# Reading an interface through substitutions: a minibinder against TraSA

Our target was the FtsK domain of the transfer protein TraSA from Streptomyces ambofaciens: DGAVHYRDYRAVPHGLTLGATESGKSVYQRNLVAGLAPHHVALVGIDCKQGVELFPLARRFSALADNPDTALDLLEALVGHMEDVYQLIRAEQRISVAVPDAEIAADIWDLREDLRPVPVVVLVDEVAELALFATKDEEKRRDRIITALVRLAQLGRAAGIYLEICGQRFGSELGKGITMLRAQLTGRTAHRVNDETSAN

Our starting design was a 93-residue minibinder: MEKVDKKELENFLKKLKEIAEDFEEKNGKDDEATKATLVIVDQAIKVMEKVVERNEKEPFKILMGMIKLLIFVIPDYKEEVEELLEEGKKILS

Here is the predicted structure of the unmutated complex.
Amino acid sequence: DGAVHYRDYRAVPHGLTLGATESGKSVYQRNLVAGLAPHHVALVGIDCKQGVELFPLARRFSALADNPDTALDLLEALVGHMEDVYQLIRAEQRISVAVPDAEIAADIWDLREDLRPVPVVVLVDEVAELALFATKDEEKRRDRIITALVRLAQLGRAAGIYLEICGQRFGSELGKGITMLRAQLTGRTAHRVNDETSAN
Amino acid sequence: MEKVDKKELENFLKKLKEIAEDFEEKNGKDDEATKATLVIVDQAIKVMEKVVERNEKEPFKILMGMIKLLIFVIPDYKEEVEELLEEGKKILS
């Protein structure tokens, strides 16, 4: 359903897209990027297959991470940005002390336009690639990546940071933190998967 | 609210604009990739202009968070952005 890409991220901020094949996933990603093009939104990509999947669309991204180390750095920077945006929202609430409770700013959309951070959509090409590890250091990196994603999924809506997480499979076999992340991804899209899909 | 030296904020804004102008010149104003990059850069400038007008410490501190993202958005300017971040820390100290 093409309308899913353009649904109000303010109401349904985070999505999970599962596909049985690379081609179905790639079509979804291209449609998403095309649908966001007319909107004032920063598109940030994570493609740990060295950018190969998102490379044809690279000109539409404000930032693109193509390996797990850069992805971690970018995700942690986004968490820091989220925290700073929360501070801005709180500061604007204090400046408007006389404002009735119903008008108190709750997210970036309540901020004055000239102080509003641009909303950010984070497209993760294949979440399983971020979960891979062979060494203890890589396992720690994976844990930090998942933690950052969970924090963004839990708190990003108010800061205008929205997740579009893609993959062929997104199950508990990818680690404990993945279950927490999955619980936050309420905007779900499934494309002809071979496995039985939870159609939650 | 704590005030900040307005001249230092104006100089910071000038340097930020110089980075953006250089980026546009080298990459082409109408180029699609340039426009995608400028989404964040132009908003940071718009916010910084308001920060200069208010000359208050808290809004500038929060703006610094937006500047940190520029390391990923305009990686060819990493050194210039890092220099701006250090300058911002001195302004806040």
């Amino acid at each position: 359903d093409g309308a899913v890409h353009y649904r109000d991220y303010r109401a349904v901020p985070h999505g999970l897209t599962l596909g049985a094949t690379e081609s179905g996933k790639s079509v979804y990603q291209r449609n998403l990027v095309a649908g966001l093009a007319p909107h004032h939104v920063a598109l940030v990509g994570i493609d740990c297959k060295q950018g190969v999947e998102l490379f044809p669309l690279a000109r539409r991204f404000s930032a693109l991470a193509d390996n797990p180390d850069t992805a971690l750095d970018l995700l942690e920077a986004l968490v820091g940005h989220m925290e700073d945006v929360y501070q801005l929202i709180r500061a604007e609430q204090r400046i408007s002390v006389a404002v009735p409770d119903a008008e108190i700013a709750a997210d970036i959309w309540d901020l004055r336009e000239d102080l509003r951070p641009v909303p950010v959509v984070v497209l993760v090409d294949e979440v399983a690639e971020l979960a891979l590890f062979a060494t203890k250091d890589e396992e720690k990196r994976r844990d930090r990546i998942i933690t950052a994603l969970v924090r963004l999924a839990q708190l990003g809506r108010a800061a205008g940071i929205y997740l579009e997480i893609c993959g062929q499979r997104f199950g508990s076999e990818l680690g404990k933190g993945i279950t927490m992340l999955r619980a936050q991804l309420t905007g779900r899209t499934a494309h002809r998967v071979n496995d039985e899909t939870s159609a939650n | 609210m704590e005030k900040v030296d307005k001249k230092e904020l104006e100089n910071f804004l000038k340097k930020l604009k110089e980075i953006a102008e250089d980026f546009e010149e080298k990459n082409g104003k109408d180029d699609e990739a340039t426009k995608a990059t400028l989404v964040i850069v132009d908003q940071a400038i718009k916010v910084m202009e308001k920060v200069v007008e208010r000359n208050e410490k808290e809004p500038f501190k929060i703006l610094m968070g937006m500047i940190k993202l520029l390391i990923f958005v305009i990686p060819d300017y990493k050194e210039e952005v890092e220099e701006l971040l250090e300058e911002g820390k001195k302004i806040l100290s």

Let's first walk across the site. On the target, Ala42 and the stretch from Arg59 to Ala63 formed one part. A helix supplied Leu74, Ala77, Leu78, His81 and Asp84, and a loop added residues between Arg112 and Val118.

All structures and binding outcomes here were computed predictions, and none was measured experimentally. Each variant was built on the best design so far, the baseline, and compared with it. Substituted residues always belonged to the binder, and their contact partners to the target.

## Serine at 33, arginine at 37, methionine at 40

We begin with serine in place of Ala33, arginine in place of Thr37 and methionine in place of Ile40, all on the binder's second helix. The starting design had no reliable placement, so their earlier contacts were unknown.

Predicted binding was greatly improved, and this variant became the baseline. Met40 rested against the target's Ala42 and Ser62, Arg37 met Ser62, and Ser33 grazed Arg59. Longer side chains may have bridged a gap, although no single substitution could take the credit.

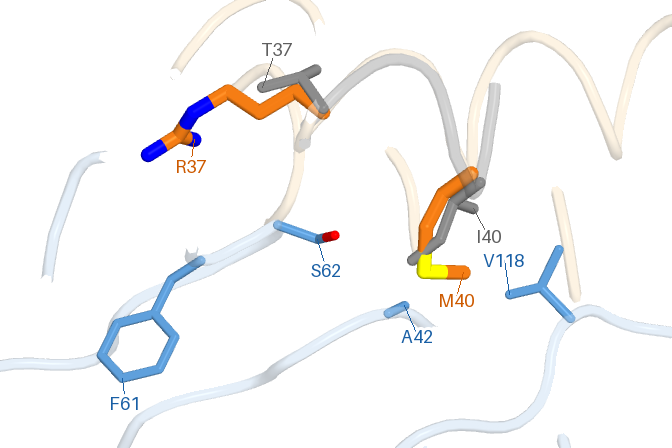
Methionine in place of Ile40 and arginine in place of Thr37 near target Ala42 and Ser62, with old side chains gray, new ones orange and target residues blue. These views use one predicted model apiece and draw its polar contacts as dashes; only those that persist from model to model count as bonds in the text.

## Histidine at 72

On the third helix came histidine in place of Phe72, whose ring lay against the target's Asp73 and Leu74. Predicted binding was essentially unchanged, and the baseline stayed. Histidine kept both contacts, so one flat ring apparently stood in for another.

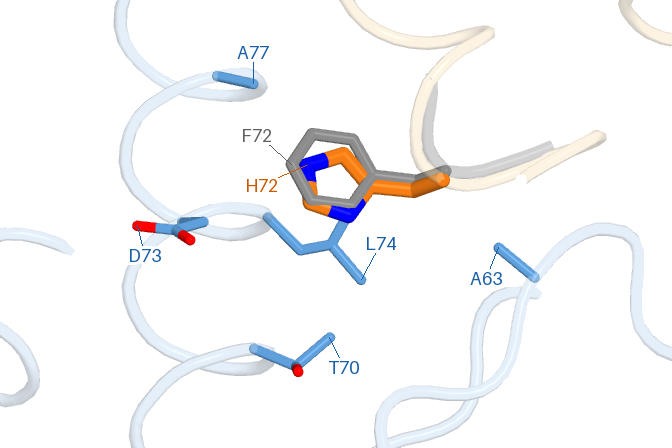
Histidine in place of Phe72, beside target Asp73 and Leu74.

## Histidine at 69

Now consider histidine in place of Leu69, which sat one turn earlier against the target's Ala77, Leu78 and His81. This variant underperformed in silico. Histidine touched Gly80 and His81 but lost Ala77 and Leu78, suggesting that a polar ring suited this hydrophobic patch poorly.

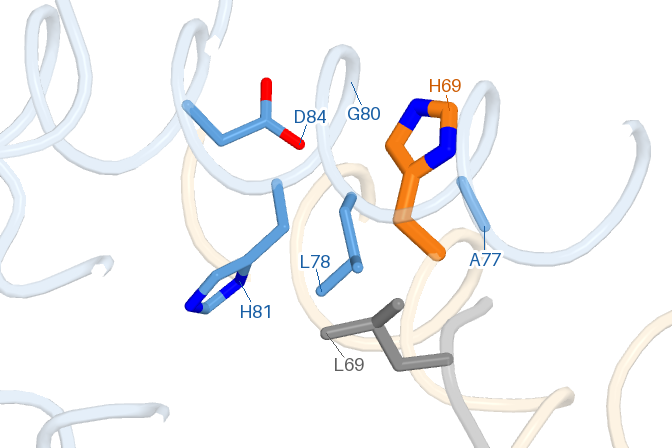
Histidine in place of Leu69, among target Ala77, Leu78, Gly80 and His81.

## Histidine at 37, threonine at 65, phenylalanine at 69

This variant combined histidine in place of Arg37, threonine in place of Gly65 and phenylalanine in place of Leu69. Arg37 had touched target Ser62, Gly65 had skimmed His81 and Asp84, and Leu69 had covered the Leu78 patch.

The combination was predicted to be very harmful. Yet His37 hydrogen-bonded to the Ser62 backbone, Thr65 hydrogen-bonded to Asp84, and Phe69 reached Val44, Leu74 and Leu78. Added bulk perhaps shifted the binder, whose Arg54 lost its salt bridge to target Glu92.

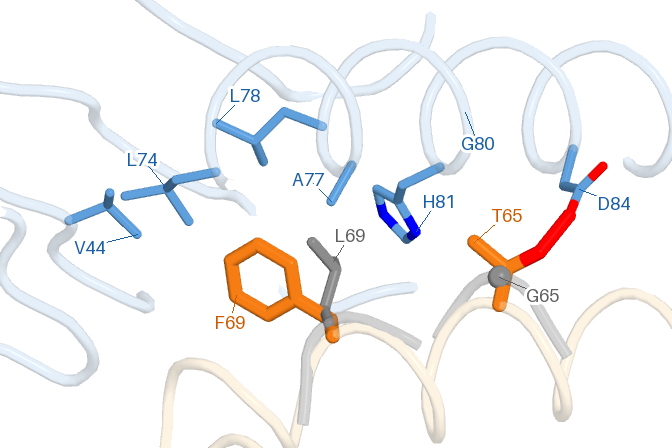
Phenylalanine in place of Leu69 and threonine in place of Gly65, near target Leu78, His81 and Asp84.

## Serine at 40

What about serine in place of Met40, the residue lying on the target's Ala42 and Ser62? It was predicted to weaken binding severely, and the binder could no longer be placed with confidence. A short, polar side chain probably could not supply methionine's hydrophobic packing.

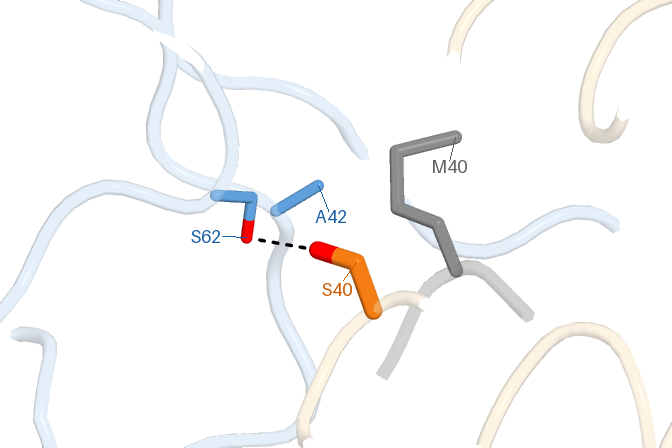
Serine in place of Met40, with target Ala42 and Ser62.

## Glutamine at 31, tyrosine at 54, valine at 72

Here we had glutamine in place of Asp31, tyrosine in place of Arg54 and valine in place of Phe72. Asp31, in a loop, had brushed target Arg59, Arg54 had paired with Glu92, and Phe72 had contacted Asp73 and Leu74.

Predicted binding was sharply reduced. Gln31 made no lasting contact, Val72 kept both partners, and Tyr54 lay against Arg112 and Leu115 while hydrogen-bonding to Asp114. The missing salt bridge or the smaller side chain at 72 could have contributed.

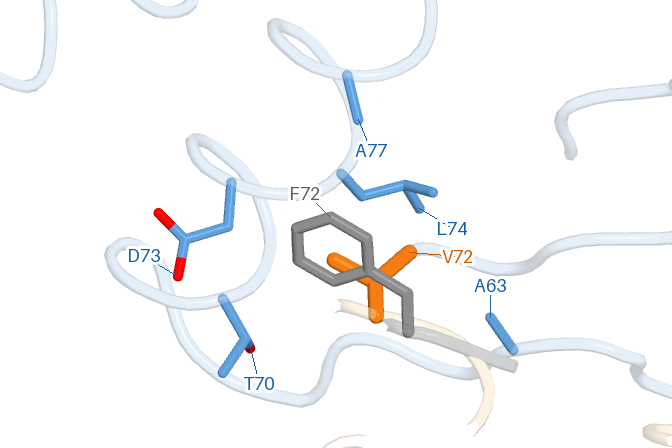
Valine in place of Phe72, near target Asp73 and Leu74.

## Isoleucine at 40, glutamine at 66, methionine at 87

Next came isoleucine in place of Met40, glutamine in place of Met66 and methionine in place of Glu87. Met40 had contacted target Ala42 and Ser62, Met66 had grazed His81 and Pro117, and Glu87, on the fourth helix, had no regular partner.

The variant probably underperformed in silico. All three positions kept much the same contacts, leaving the apparent loss unexplained.

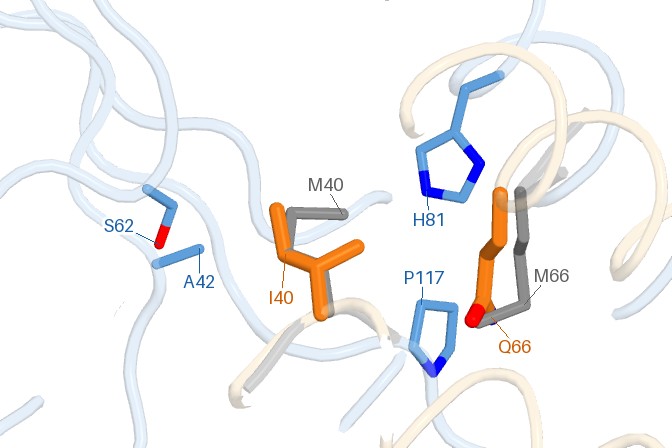
Isoleucine in place of Met40 and glutamine in place of Met66, with target Ala42, Ser62, His81 and Pro117.

## Leucine at 37, isoleucine at 39, asparagine at 46

The second helix received leucine in place of Arg37, isoleucine in place of Val39 and asparagine in place of Lys46. The originals had touched target Ser62, Ala42 and, faintly, Asp114, respectively.

Together, these substitutions were expected to hurt badly. No dependable binding arrangement remained, so the contacts could not tell us which was responsible.

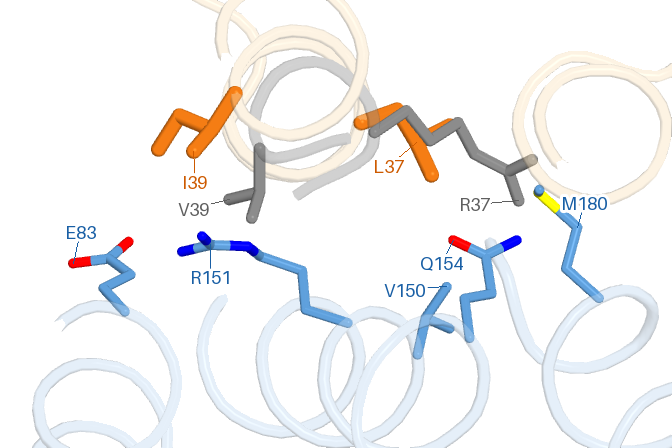
Isoleucine in place of Val39 and leucine in place of Arg37, with the old binder overlaid on the new pose and target Glu83, Val150, Arg151, Gln154 and Met180 drawn.

## Phenylalanine at 40

We return to the contact with target Ala42 and Ser62, this time with phenylalanine in place of Met40. It was predicted to be harmless, though the baseline kept methionine. The ring met Ala42, Val118 and Val120, suggesting room for another large hydrophobic side chain.

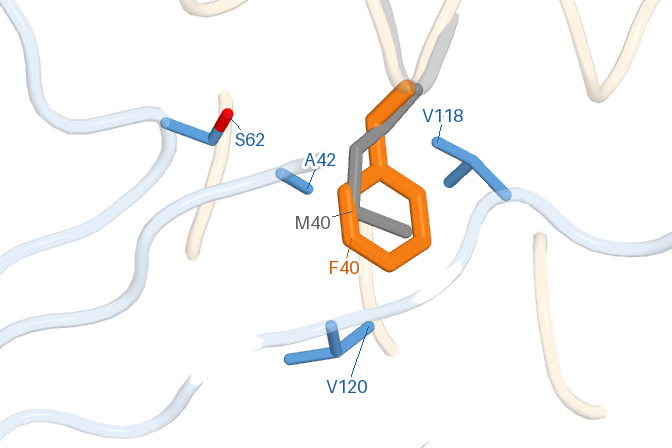
Phenylalanine in place of Met40, near target Ala42, Val118 and Val120.

## Leucine at 59

Early in the third helix came leucine in place of Pro59, which had no consistent target contact. This was predicted to strengthen binding and was carried forward.

Leu59 reached target Leu115, while the binder's Ser33 gained a backbone hydrogen bond to Arg59. That bond had also appeared in variants that brought no gain, so the new hydrophobic contact, or a change in the helix without proline, seemed a likelier explanation.

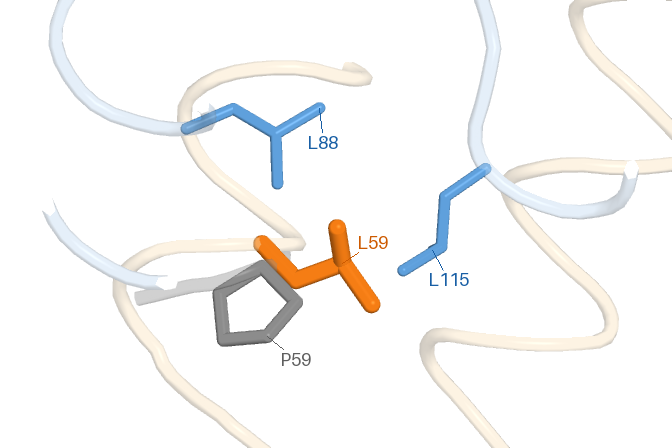
Leucine in place of Pro59, with target Leu88 and Leu115.

## Alanine at 32

Then we had alanine in place of Glu32, which leaned on target Arg59 from the second helix. Predicted binding stayed about level, and the baseline stood. Alanine scarcely reached Arg59, so the glutamate's contact appeared dispensable.

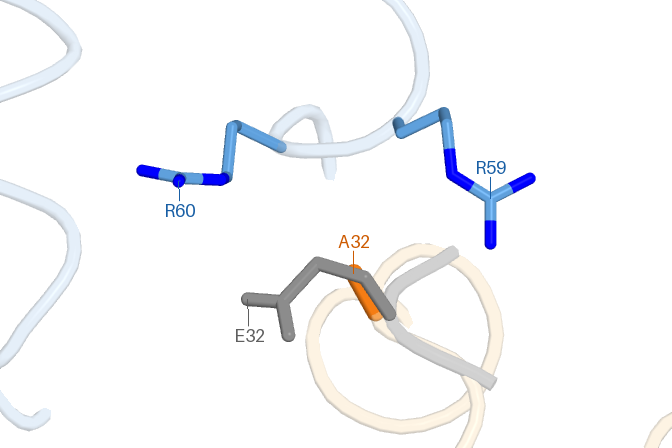
Alanine in place of Glu32, beside target Arg59 and Arg60.

## Leucine at 62

Now take leucine in place of Ile62, a third-helix residue resting on the target's Asp84 and Leu88. This variant outperformed the baseline in silico and replaced it.

Leu62 kept only Asp84, while the binder's Glu58 gained contacts with Gln87 and Ala91. Moving the side-chain branch away from the backbone may have let the helix settle better, though the contacts gave no clear answer.

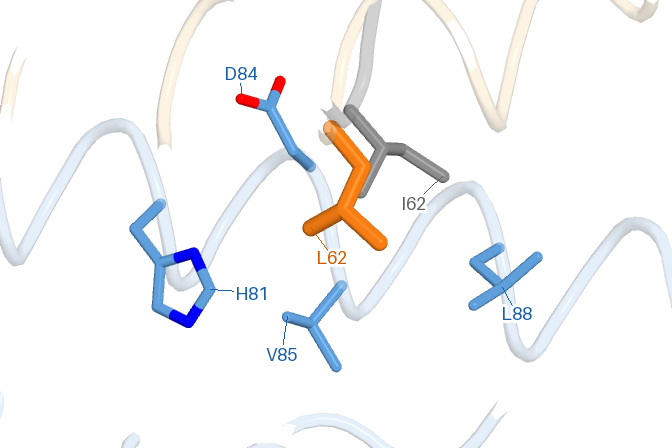
Leucine in place of Ile62, near target Asp84, Val85 and Leu88.

## Asparagine at 66

One turn along came asparagine in place of Met66, which by now lay against target His81. The substitution was predicted to be harmless but was not kept. Asparagine also met His81, suggesting that this contact needed no long hydrophobic chain.

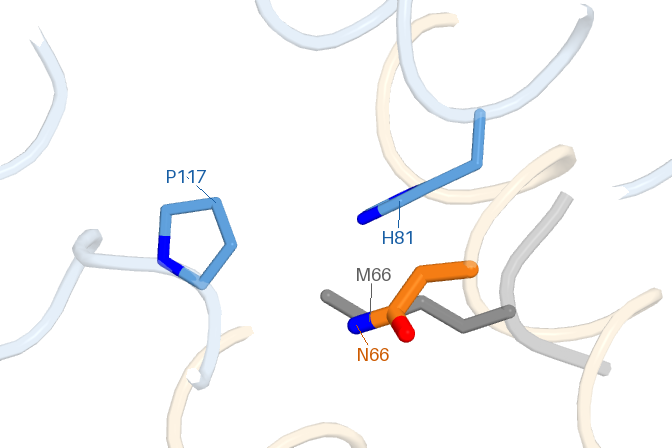
Asparagine in place of Met66, with target His81 and Pro117.

## Asparagine at 50

Consider asparagine in place of Lys50, a second-helix residue that formed a salt bridge with target Asp114 while sitting near the positive Arg112. Predicted binding was about the same, and lysine stayed.

Asparagine hydrogen-bonded to both residues and touched Leu115. Those contacts, with less charge repulsion, plausibly offset the lost bridge.

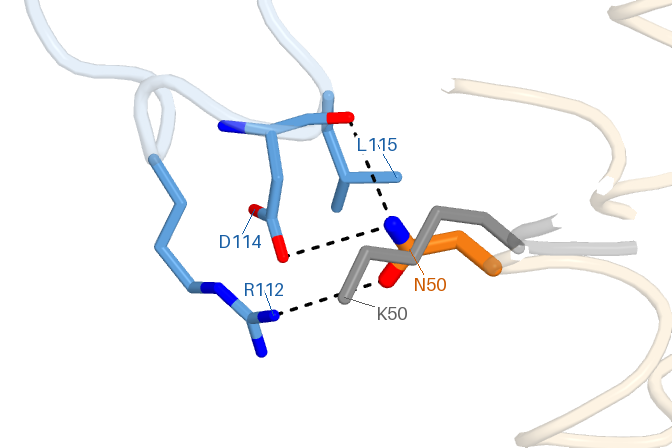
Asparagine in place of Lys50, beside target Arg112, Asp114 and Leu115.

## Leucine at 39

This variant put leucine in place of Val39, which rested against target Ala42 and Val118. It was expected neither to help nor to hurt, and the baseline held. Leucine made only glancing contacts with these and neighboring residues, so close packing here seemed optional.

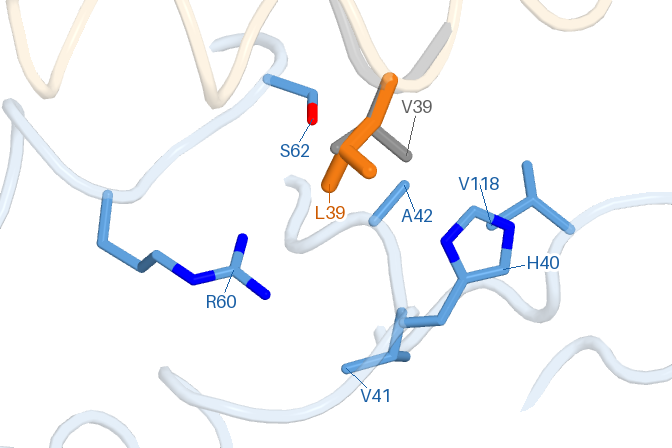
Leucine in place of Val39, near target His40, Ala42 and Val118.

## Lysine at 43

Further along the second helix came lysine in place of Gln43, which contacted target Pro117 and Val118. Predicted binding hardly moved, so glutamine remained. Lysine hydrogen-bonded to the backbone of Glu113 and Arg116 and lay along Arg116 and Val118, apparently an even trade.

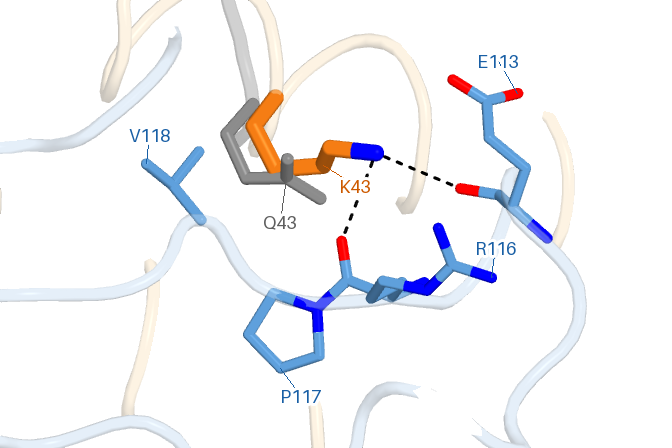
Lysine in place of Gln43, with target Glu113, Arg116 and Val118.

## Valine at 40, tryptophan at 43, methionine at 73

Here we had valine in place of Met40, tryptophan in place of Gln43 and methionine in place of Val73. Met40 had contacted target Ala42, Gln43 had met Pro117 and Val118, and Val73 had skimmed Ser62 and Ala63.

The set was predicted to be harmful. Trp43 spread from Leu115 to Val118 and Met73 reached Ser62, but Val40 only grazed Ala42. Lost reach at 40 would fit the serine result, although this variant did not isolate it.

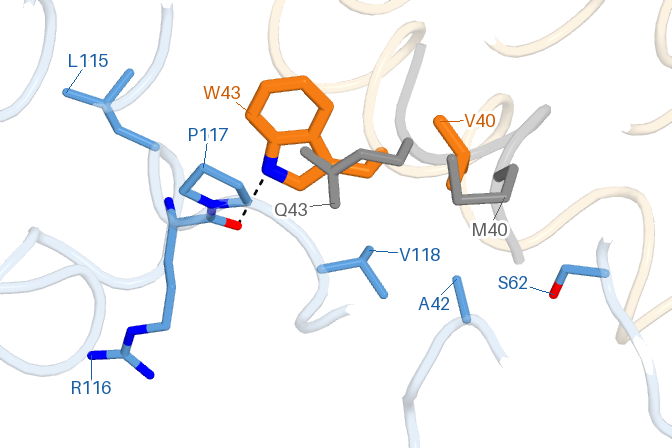
Tryptophan in place of Gln43 and valine in place of Met40, near target Ala42 and Leu115 through Val118.

## Leucine at 4, glutamate at 43, glycine at 62

This variant carried leucine in place of Val4, glutamate in place of Gln43 and glycine in place of Leu62. Val4, in a loop, had no stable partner, while Gln43 had touched target Pro117 and Val118, and Leu62 had touched Asp84.

Predicted binding was reduced. Leu4 remained unengaged, Glu43 kept Val118 and hydrogen-bonded to His40, and Gly62 hardly reached Asp84. Glycine may have cost packing and helix stability, but its share was uncertain.

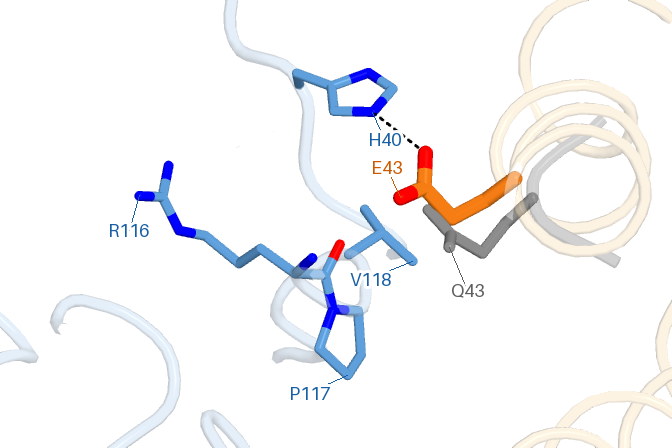
Glutamate in place of Gln43, beside target His40 and Val118.

## The resulting design and what this target wants

The best design overall carried Ser33, Arg37, Met40, Leu59 and Leu62, and far outperformed the start in silico, with a confidently predicted interface: MEKVDKKELENFLKKLKEIAEDFEEKNGKDDESTKARLVMVDQAIKVMEKVVERNEKELFKLLMGMIKLLIFVIPDYKEEVEELLEEGKKILS

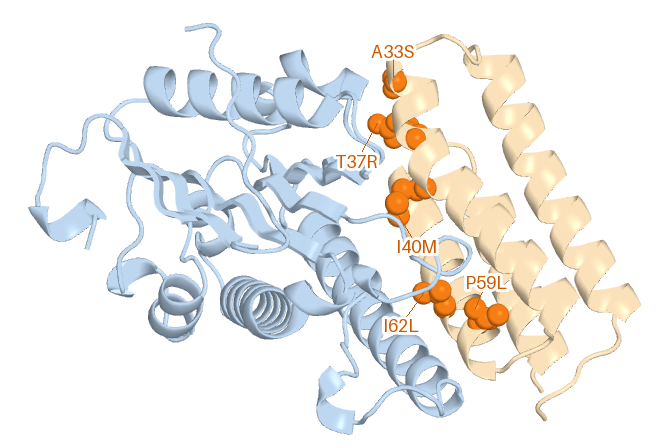
The whole complex, with the target pale blue, the binder pale orange and side chains differing from the start as orange spheres.

So what should we take away? The predictions favored an interface carried by the binder's second and third helices. The clearest preferences were a large hydrophobic residue at 40, methionine or phenylalanine, against target Ala42, and leucine at 69 against target Ala77, Leu78 and His81. Leucines at 59 and 62 each improved predicted binding.

The predictions also supported keeping the binder's Ser33 by target Arg59, Arg37 on target Ser62 and Arg54 paired with target Glu92, though these were only changed in groups. Binder positions 32, 39, 43, 50, 66 and 72 each tolerated the alternative tried alone.

They argued against a small polar residue at 40 or histidine at 69 and, more tentatively, against valine at 40, glycine at 62 or added bulk at 65 and 69. Extra hydrogen bonds were no guarantee of a gain: the predictions favored hydrophobic side chains of suitable length and shape at a few key positions.